# Fitting a nanobody against an exposed strand

An exposed protein strand poses a chemical problem: its backbone needs hydrogen-bond partners, its hydrophobic side chains need cover, and the surrounding charges must be accommodated. Here the strand belongs to a dinitrogenase iron-molybdenum cofactor biosynthesis domain-containing protein from Desulfuromonadales. All structures and binding outcomes below are computed predictions, not measurements.

Target: MLSAGRRTMEKIRLCIGSDDERTIADSHMGDTQRFHLYDIFADGKYLFVGTRENSVKEMDHAQGDKMQRIIELLKEVDVFVARRKSPNFMKIAEKTRYQPVVVTQEEIGEIVAALGNRFAELDAFVTRRDNGERSSDIPTF

Starting nanobody: EVQLVESGGGLVQTGDSLRLSCAASGSKSILDLMAWFRQAPGKQRELVARVTDDGSTTYADFAKVRFTISRDTAKQTVYLQMSSLRPEDTAVYYCAVQENFRSYWGQGTQVTVSS

The predicted pose of the binder on its target:
Amino acid sequence: MLSAGRRTMEKIRLCIGSDDERTIADSHMGDTQRFHLYDIFADGKYLFVGTRENSVKEMDHAQGDKMQRIIELLKEVDVFVARRKSPNFMKIAEKTRYQPVVVTQEEIGEIVAALGNRFAELDAFVTRRDNGERSSDIPTF
Amino acid sequence: EVQLVESGGGLVQTGDSLRLSCAASGSKSILDLMAWFRQAPGKQRELVARVTDDGSTTYADFAKVRFTISRDTAKQTVYLQMSSLRPEDTAVYYCAVQENFRSYWGQGTQVTVSS
């Protein structure tokens, strides 16, 4: 069994992009209107933490890398959740501490439940990144 | 629908103690999780501590030594005992609960720690 490693608190903060507050966005992260933050726990419990507006959505030109600015906007997020792999998700996987994951569900409530039910597996990915791993492998949950 | 009212915040000096309370009303069942979060200006809302319906507790690293979470199930109330307060603990402290997969938040109580 994989443990949390060096983590002393069993909590993962998810970022889920959404344009309608109920379903995960199918668009690229740079074009998503809002990010919903959830804390999930090893015991299957969770809390909705809040919503962040995507302030970088209106950046049209060479103002810098949109993905890097989204990452800076969403400090302390552990996991970025998307419906599809994308070039931006590959960049996150290769270059940052954040864990991208792909999910097959559309409803945010189902996504949060699914990730919570597989908390130990997800936590192993997050822990490897806390320890410096930068794999391009993006798991699907 | 669950309604949460925090109390106990205020202005205190470095080294002081403070006890926060959060009373939950309107619940139809046992609250699965009660928790304290905090948010300082310009920062993300962060977990301080949580307590589950079976009494298990979890603390953020910064809170582990100096803060104690507890709940009174009969009163549907969660407490945060804070000791050895530092200016870095200055924040709005929020109560949060989970009931039947729904999350509810209080409006927050300000804690300000001066030197």
């Amino acid at each position: 069994m994989l443990s949390a490693g060096r983590r002393t608190m069993e909590k993962i903060r998810l970022c889920i992009g959404s344009d309608d507050e109920r379903t995960i966005a199918d668009s690229h992260m740079g074009d998503t209107q809002r990010f919903h933050l959830y804390d999930i726990f090893a015991d299957g419990k969770y809390l909705f933490v809040g919503t962040r507006e995507n302030s970088v959505k209106e950046m049209d030109h060479a103002q810098g890398d949109k993905m890097q600015r989204i990452i800076e906007l969403l400090k302390e997020v552990d996991v970025f959740v998307a419906r599809r792999k994308s070039p931006n998700f590959m960049k996150i996987a290769e270059k940052t501490r954040y864990q991208p994951v792909v999910v097959t569900q559309e409803e945010i409530g189902e996504i949060v439940a699914a990730l919570g039910n597989r908390f130990a597996e997800l936590d192993a990915f997050v822990t490897r990144r806390d320890n410096g791993e930068r794999s391009s492998d993006i798991p699907t949950f | 629908e669950v309604q949460l009212v925090e109390s106990g915040g205020g202005l205190v000096q470095t080294g002081d103690s403070l006890r926060l309370s959060c009373a939950a009303s309107g619940s139809k069942s046992i609250l699965d999780l009660m928790a304290w979060f905090r948010q300082a200006p310009g920062k993300q809302r962060e977990l301080v501590a949580r307590v589950t319906d079976d009494g298990s507790t979890t603390y953020a690293d910064f809170a582990k030594v100096r803060f104690t979470i507890s709940r009174d199930t009969a009163k549907q109330t969660v407490y945060l005992q804070m000791s050895s307060l530092r200016p870095e603990d200055t924040a709005v402290y929020y109560c949060a609960v989970q009931e039947n997969f729904r999350s509810y938040w209080g409006q927050g109580t300000q804690v300000t720690v001066s030197s």

Numbering is sequential along each chain, without an antibody scheme. Edits always name binder residues, and each round is compared with the current lead, initially the starting nanobody.

## The binding loops

Q: Would T58L+Y59M strengthen the binder's predicted grip?

A: No, it stays roughly where it was. In CDR2, T58 rests against target M9, and the larger leucine also reaches target E10 and F41. Methionine gives up Y59's faint touch on M9. The extra packing brings no net benefit, and neither edit is kept.

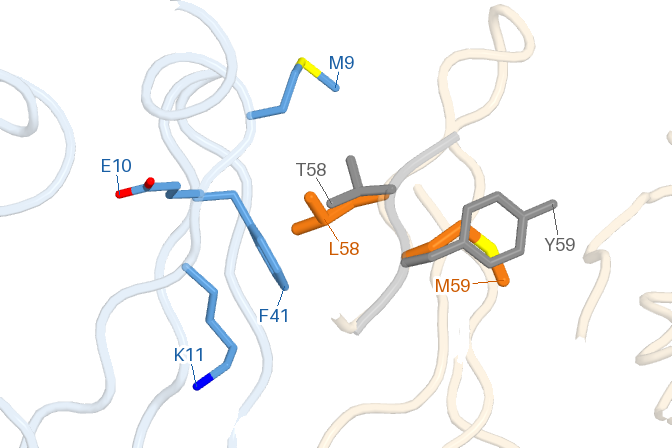
T58L+Y59M near target M9, E10, K11 and F41, with old side chains gray, new ones orange and target residues blue. Throughout, dashed lines are the polar contacts of just the one model drawn; the description keeps to bonds found in a majority of the models.

Q: With T52D+V97A, is the predicted binder stronger or weaker?

A: Far weaker. T52 in CDR2 lies against target K45, and V97 in CDR3 grazes target L47, but the variant has no reliable placement. Aspartate might repel nearby target D43, or alanine might undersupport CDR3; this pair cannot separate the two.

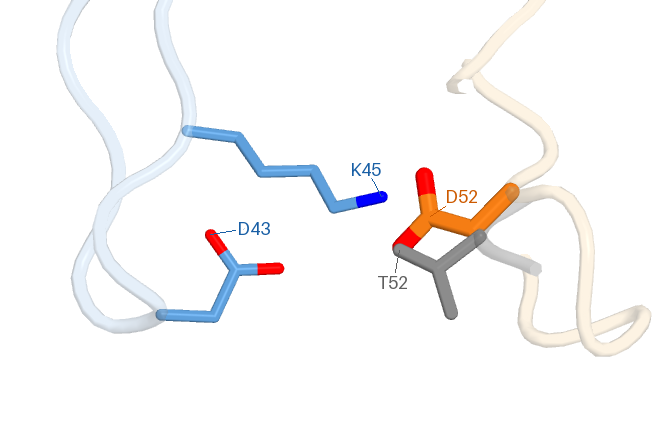
T52D beside target D43 and K45.

Q: Does S56T tighten or loosen the modelled complex?

A: Neither. This CDR2 position makes no lasting target contact as serine or threonine, so the added methyl group seems to have nothing to cover.

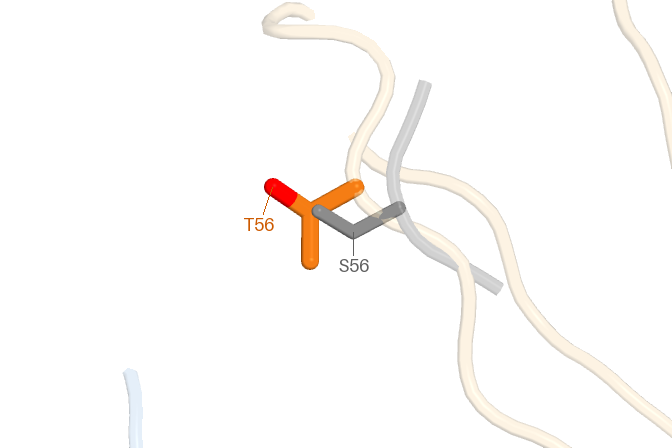
S56T, with no target residue close enough to draw.

Q: Would D32N improve the predicted hold?

A: No, it is about the same. Both side chains lie against target K45 from CDR1, suggesting that this contact does not need a negative charge. D32 stays.

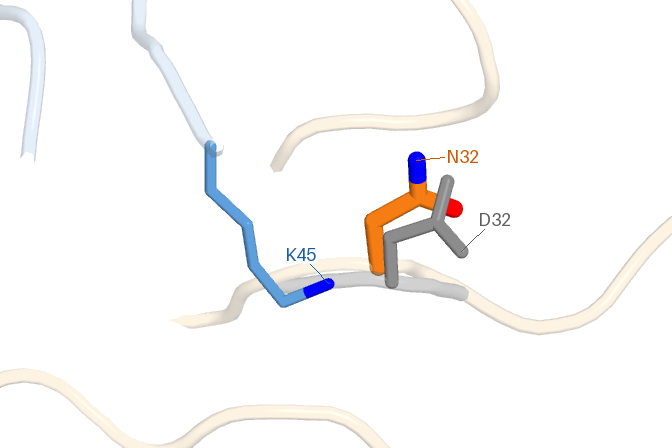
D32N beside target K45.

Q: Would you expect stronger or weaker binding from S56T+N100G?

A: Stronger, and this becomes the current lead. Neither position holds a steady target contact before or after, so contacts do not explain the gain. Since S56T alone changes little, N100G probably matters, perhaps by letting CDR3 bend more comfortably.

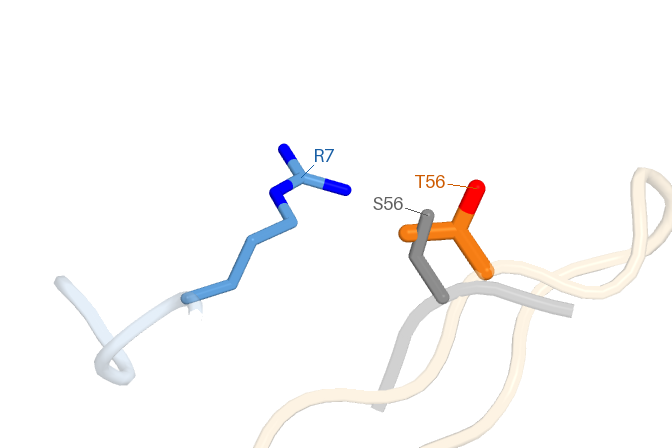
S56T near target R7.

## CDR3 and the strand backbone

Q: In the model, does Q98I+S103I tighten or loosen the complex?

A: It loosens it greatly, leaving no dependable binding arrangement. Q98 hydrogen-bonds to the backbone of target Y46. S103 does so at target F48 while nestling against target L47 and F48. Isoleucine side chains cannot form hydrogen bonds and may crowd the strand, though either edit could be responsible.

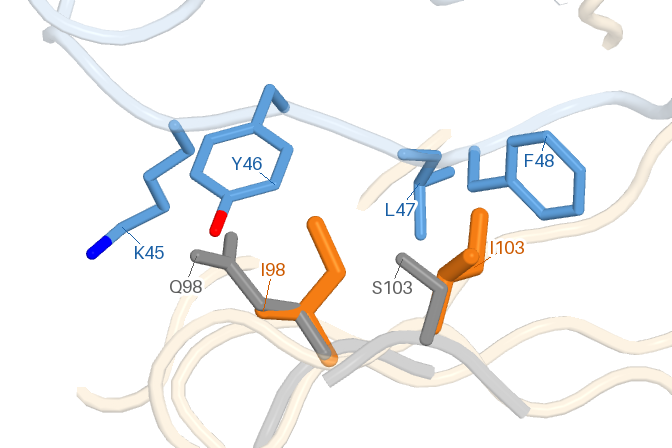
Q98I+S103I laid onto the earlier design's pose, beside target K45, Y46, L47 and F48.

Q: Would F101L+S103A strengthen the modelled grip?

A: No, it weakens it sharply, and the binder's position becomes uncertain. F101 bonds to target Y46 through its own backbone, which leucine could in principle also do. Alanine lacks S103's hydroxyl, making the bond to target F48 a plausible casualty, although neither edit is tested alone.

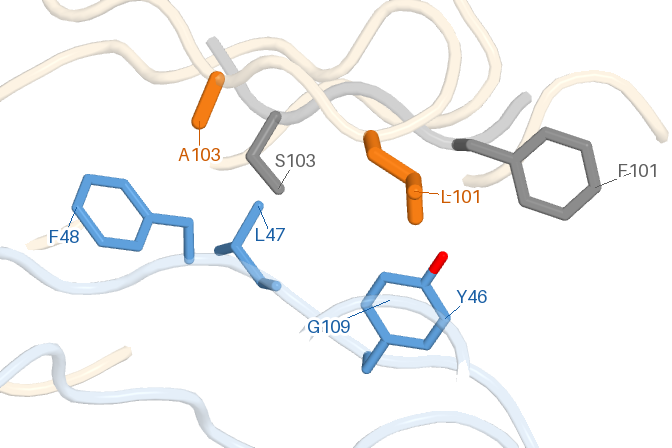
F101L+S103A with target Y46, L47, F48 and G109.

Q: Does Y59R+F101V give a stronger or weaker predicted binder?

A: Stronger, and both edits join the current lead. V101 preserves the backbone bond to target Y46, so that bond needs no aromatic ring. R59 only brushes target T8 and M9, as tyrosine does. These similar contacts explain neither the gain nor which edit supplies it.

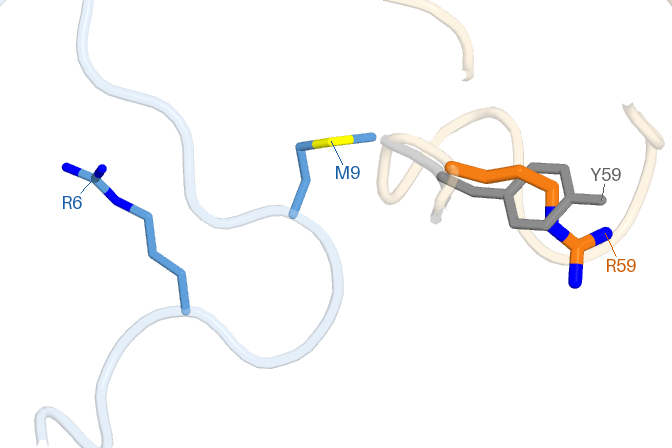
Y59R near target R6 and M9.

## Around target D43 and K45

Q: Does T52S tighten or loosen the computed complex?

A: It tightens it, and the edit is carried forward. Serine keeps threonine's contact with target K45 and adds a hydrogen bond to target D43. Shedding a methyl group may let the hydroxyl aim better. The gain comes despite binder D54 approaching the like-charged D43, and binder L47 and D61 losing contact with target M9 and T8, respectively.

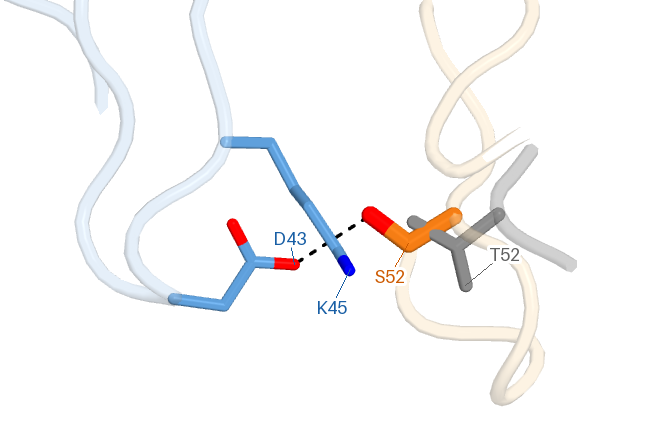
T52S beside target D43 and K45.

Q: Would L33E+D53T strengthen predicted binding?

A: No, it weakens it severely, and no convincing pose remains. L33 in CDR1 covers target F41, K45 and L47, while D53 in CDR2 forms a salt bridge with K45. The pair puts a charge into a largely hydrophobic patch and removes a favorable one nearby. Either could be costly.

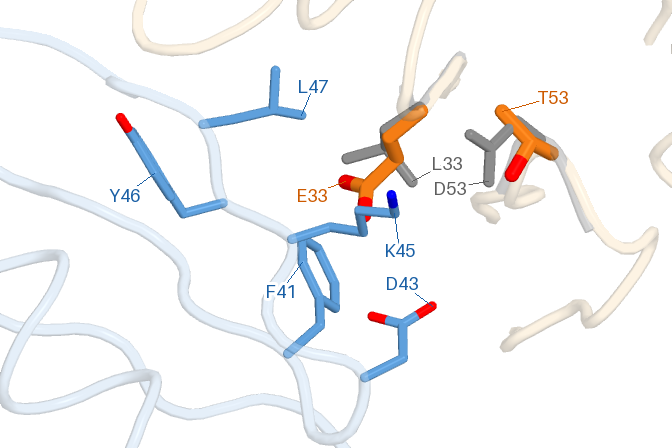
L33E+D53T laid onto the earlier design's pose, near target F41, D43, K45, Y46 and L47.

## The CDR2 flank and other loop positions

Q: Is R59K+S103A expected to bind more strongly or more weakly?

A: More weakly. Lysine skims target T8 and M9, where R59 has no steady contact. A103 still touches target F48 but loses serine's hydrogen bond and its contact with target L47. Binder Q98 also loses its bond to target Y46, and binder L33 slips off target K45. New packing by binder F37, T56 and Q98 does not compensate. S103A is the likelier cause, since every variant replacing that serine fares worse, though always alongside another edit.

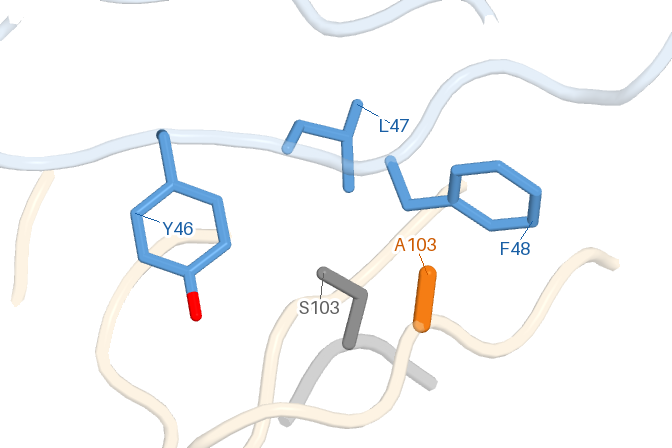
S103A beside target Y46, L47 and F48.

Q: Does T58S+R59Y tighten or loosen the modelled complex?

A: Neither. T58 now only grazes target T8 and E10, whereas serine hydrogen-bonds to E10, and the restored tyrosine brushes target M9. A peripheral bond may gain little over bonding to water. The current lead stands.

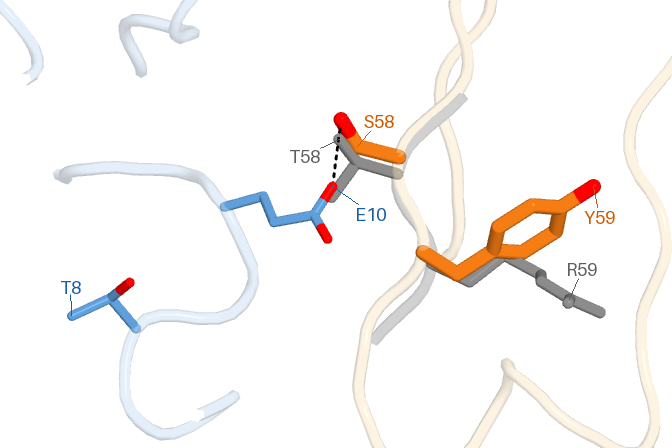
T58S+R59Y near target T8 and E10.

Q: Would T58S alone strengthen the predicted grip?

A: No, it stays about level. Threonine's light touches on target T8 and E10 shrink to a light touch on E10. The hydrogen bond from the previous round is absent, suggesting it is marginal.

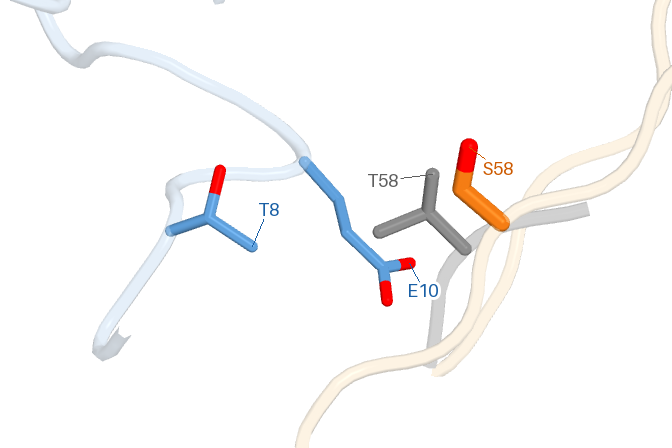
T58S near target T8 and E10.

Q: With K28S+R59Y, is the predicted binder stronger or weaker?

A: Comparable to before. Position 28 in CDR1 has no stable target contact either way, and tyrosine adds only a glancing one with target T8. Arginine at 59 appears dispensable, hinting that F101V drives their earlier joint gain.

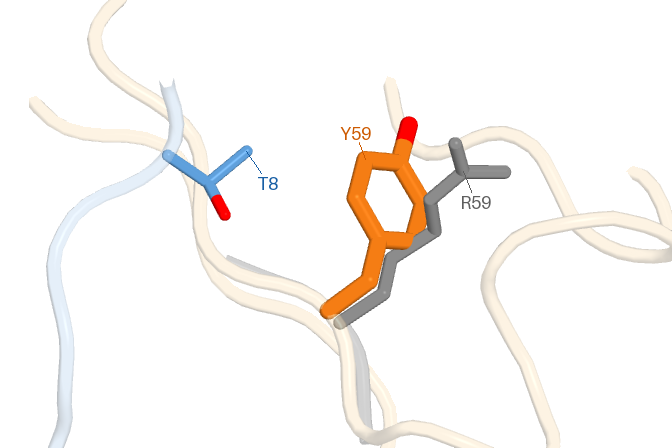
R59Y near target T8.

Q: In the model, does T58R tighten or loosen the complex?

A: Neither, so T58 stays. Arginine replaces faint contacts with packing against target M9 and a salt bridge to target E10. Binder L47 and R50 also engage M9, and binder D61 bonds to target T8. However, binder S52 loses contact with target K45, while binder D54 moves away from target D43. The gains may be offset, or worth little on this probably flexible segment.

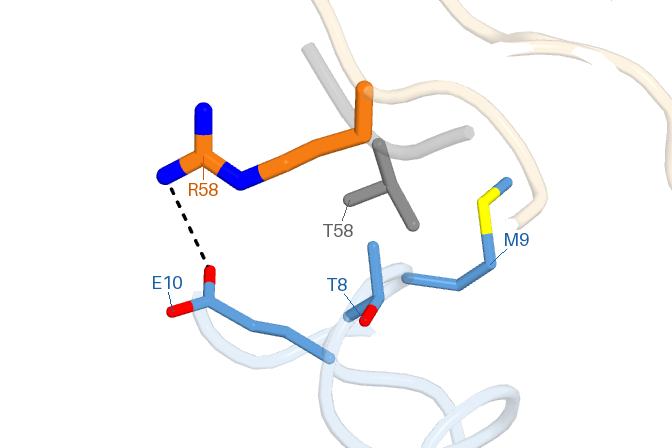
T58R beside target T8, M9 and E10.

## What this target wants

The best design carries T52S+S56T+Y59R+N100G+F101V. Its predicted binding is far better than the start's, with a confidently modelled interface.

Final nanobody: EVQLVESGGGLVQTGDSLRLSCAASGSKSILDLMAWFRQAPGKQRELVARVSDDGTTTRADFAKVRFTISRDTAKQTVYLQMSSLRPEDTAVYYCAVQEGVRSYWGQGTQVTVSS

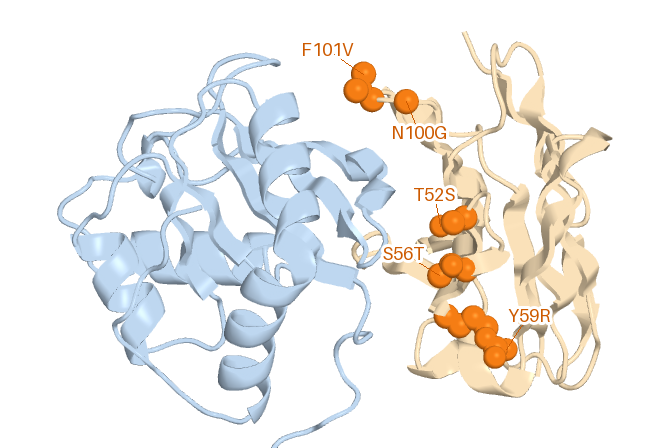
The final complex, with the target pale blue, the binder pale orange and changed side chains as orange spheres.

The predictions favor hydrogen bonds along target Y46 to F48, supplied by binder Q98, S103, W105 and the backbone at 101, where valine suffices. Position 103 appears to need a small hydroxyl side chain, and glycine suits 100. Binder L33, F37, L47 and A96 provide hydrophobic cover for target F41 and L47.

At the charged end, the models favor serine at binder 52 and retain binder R50 opposite target D43, with binder D32 and D53 pairing with target K45. Avoid combinations that put acid at 33 or 52 or strip the polar side chains from 98 and 103. Extra contacts from positions 58 and 59 to target T8 through E10 offer little predicted reward.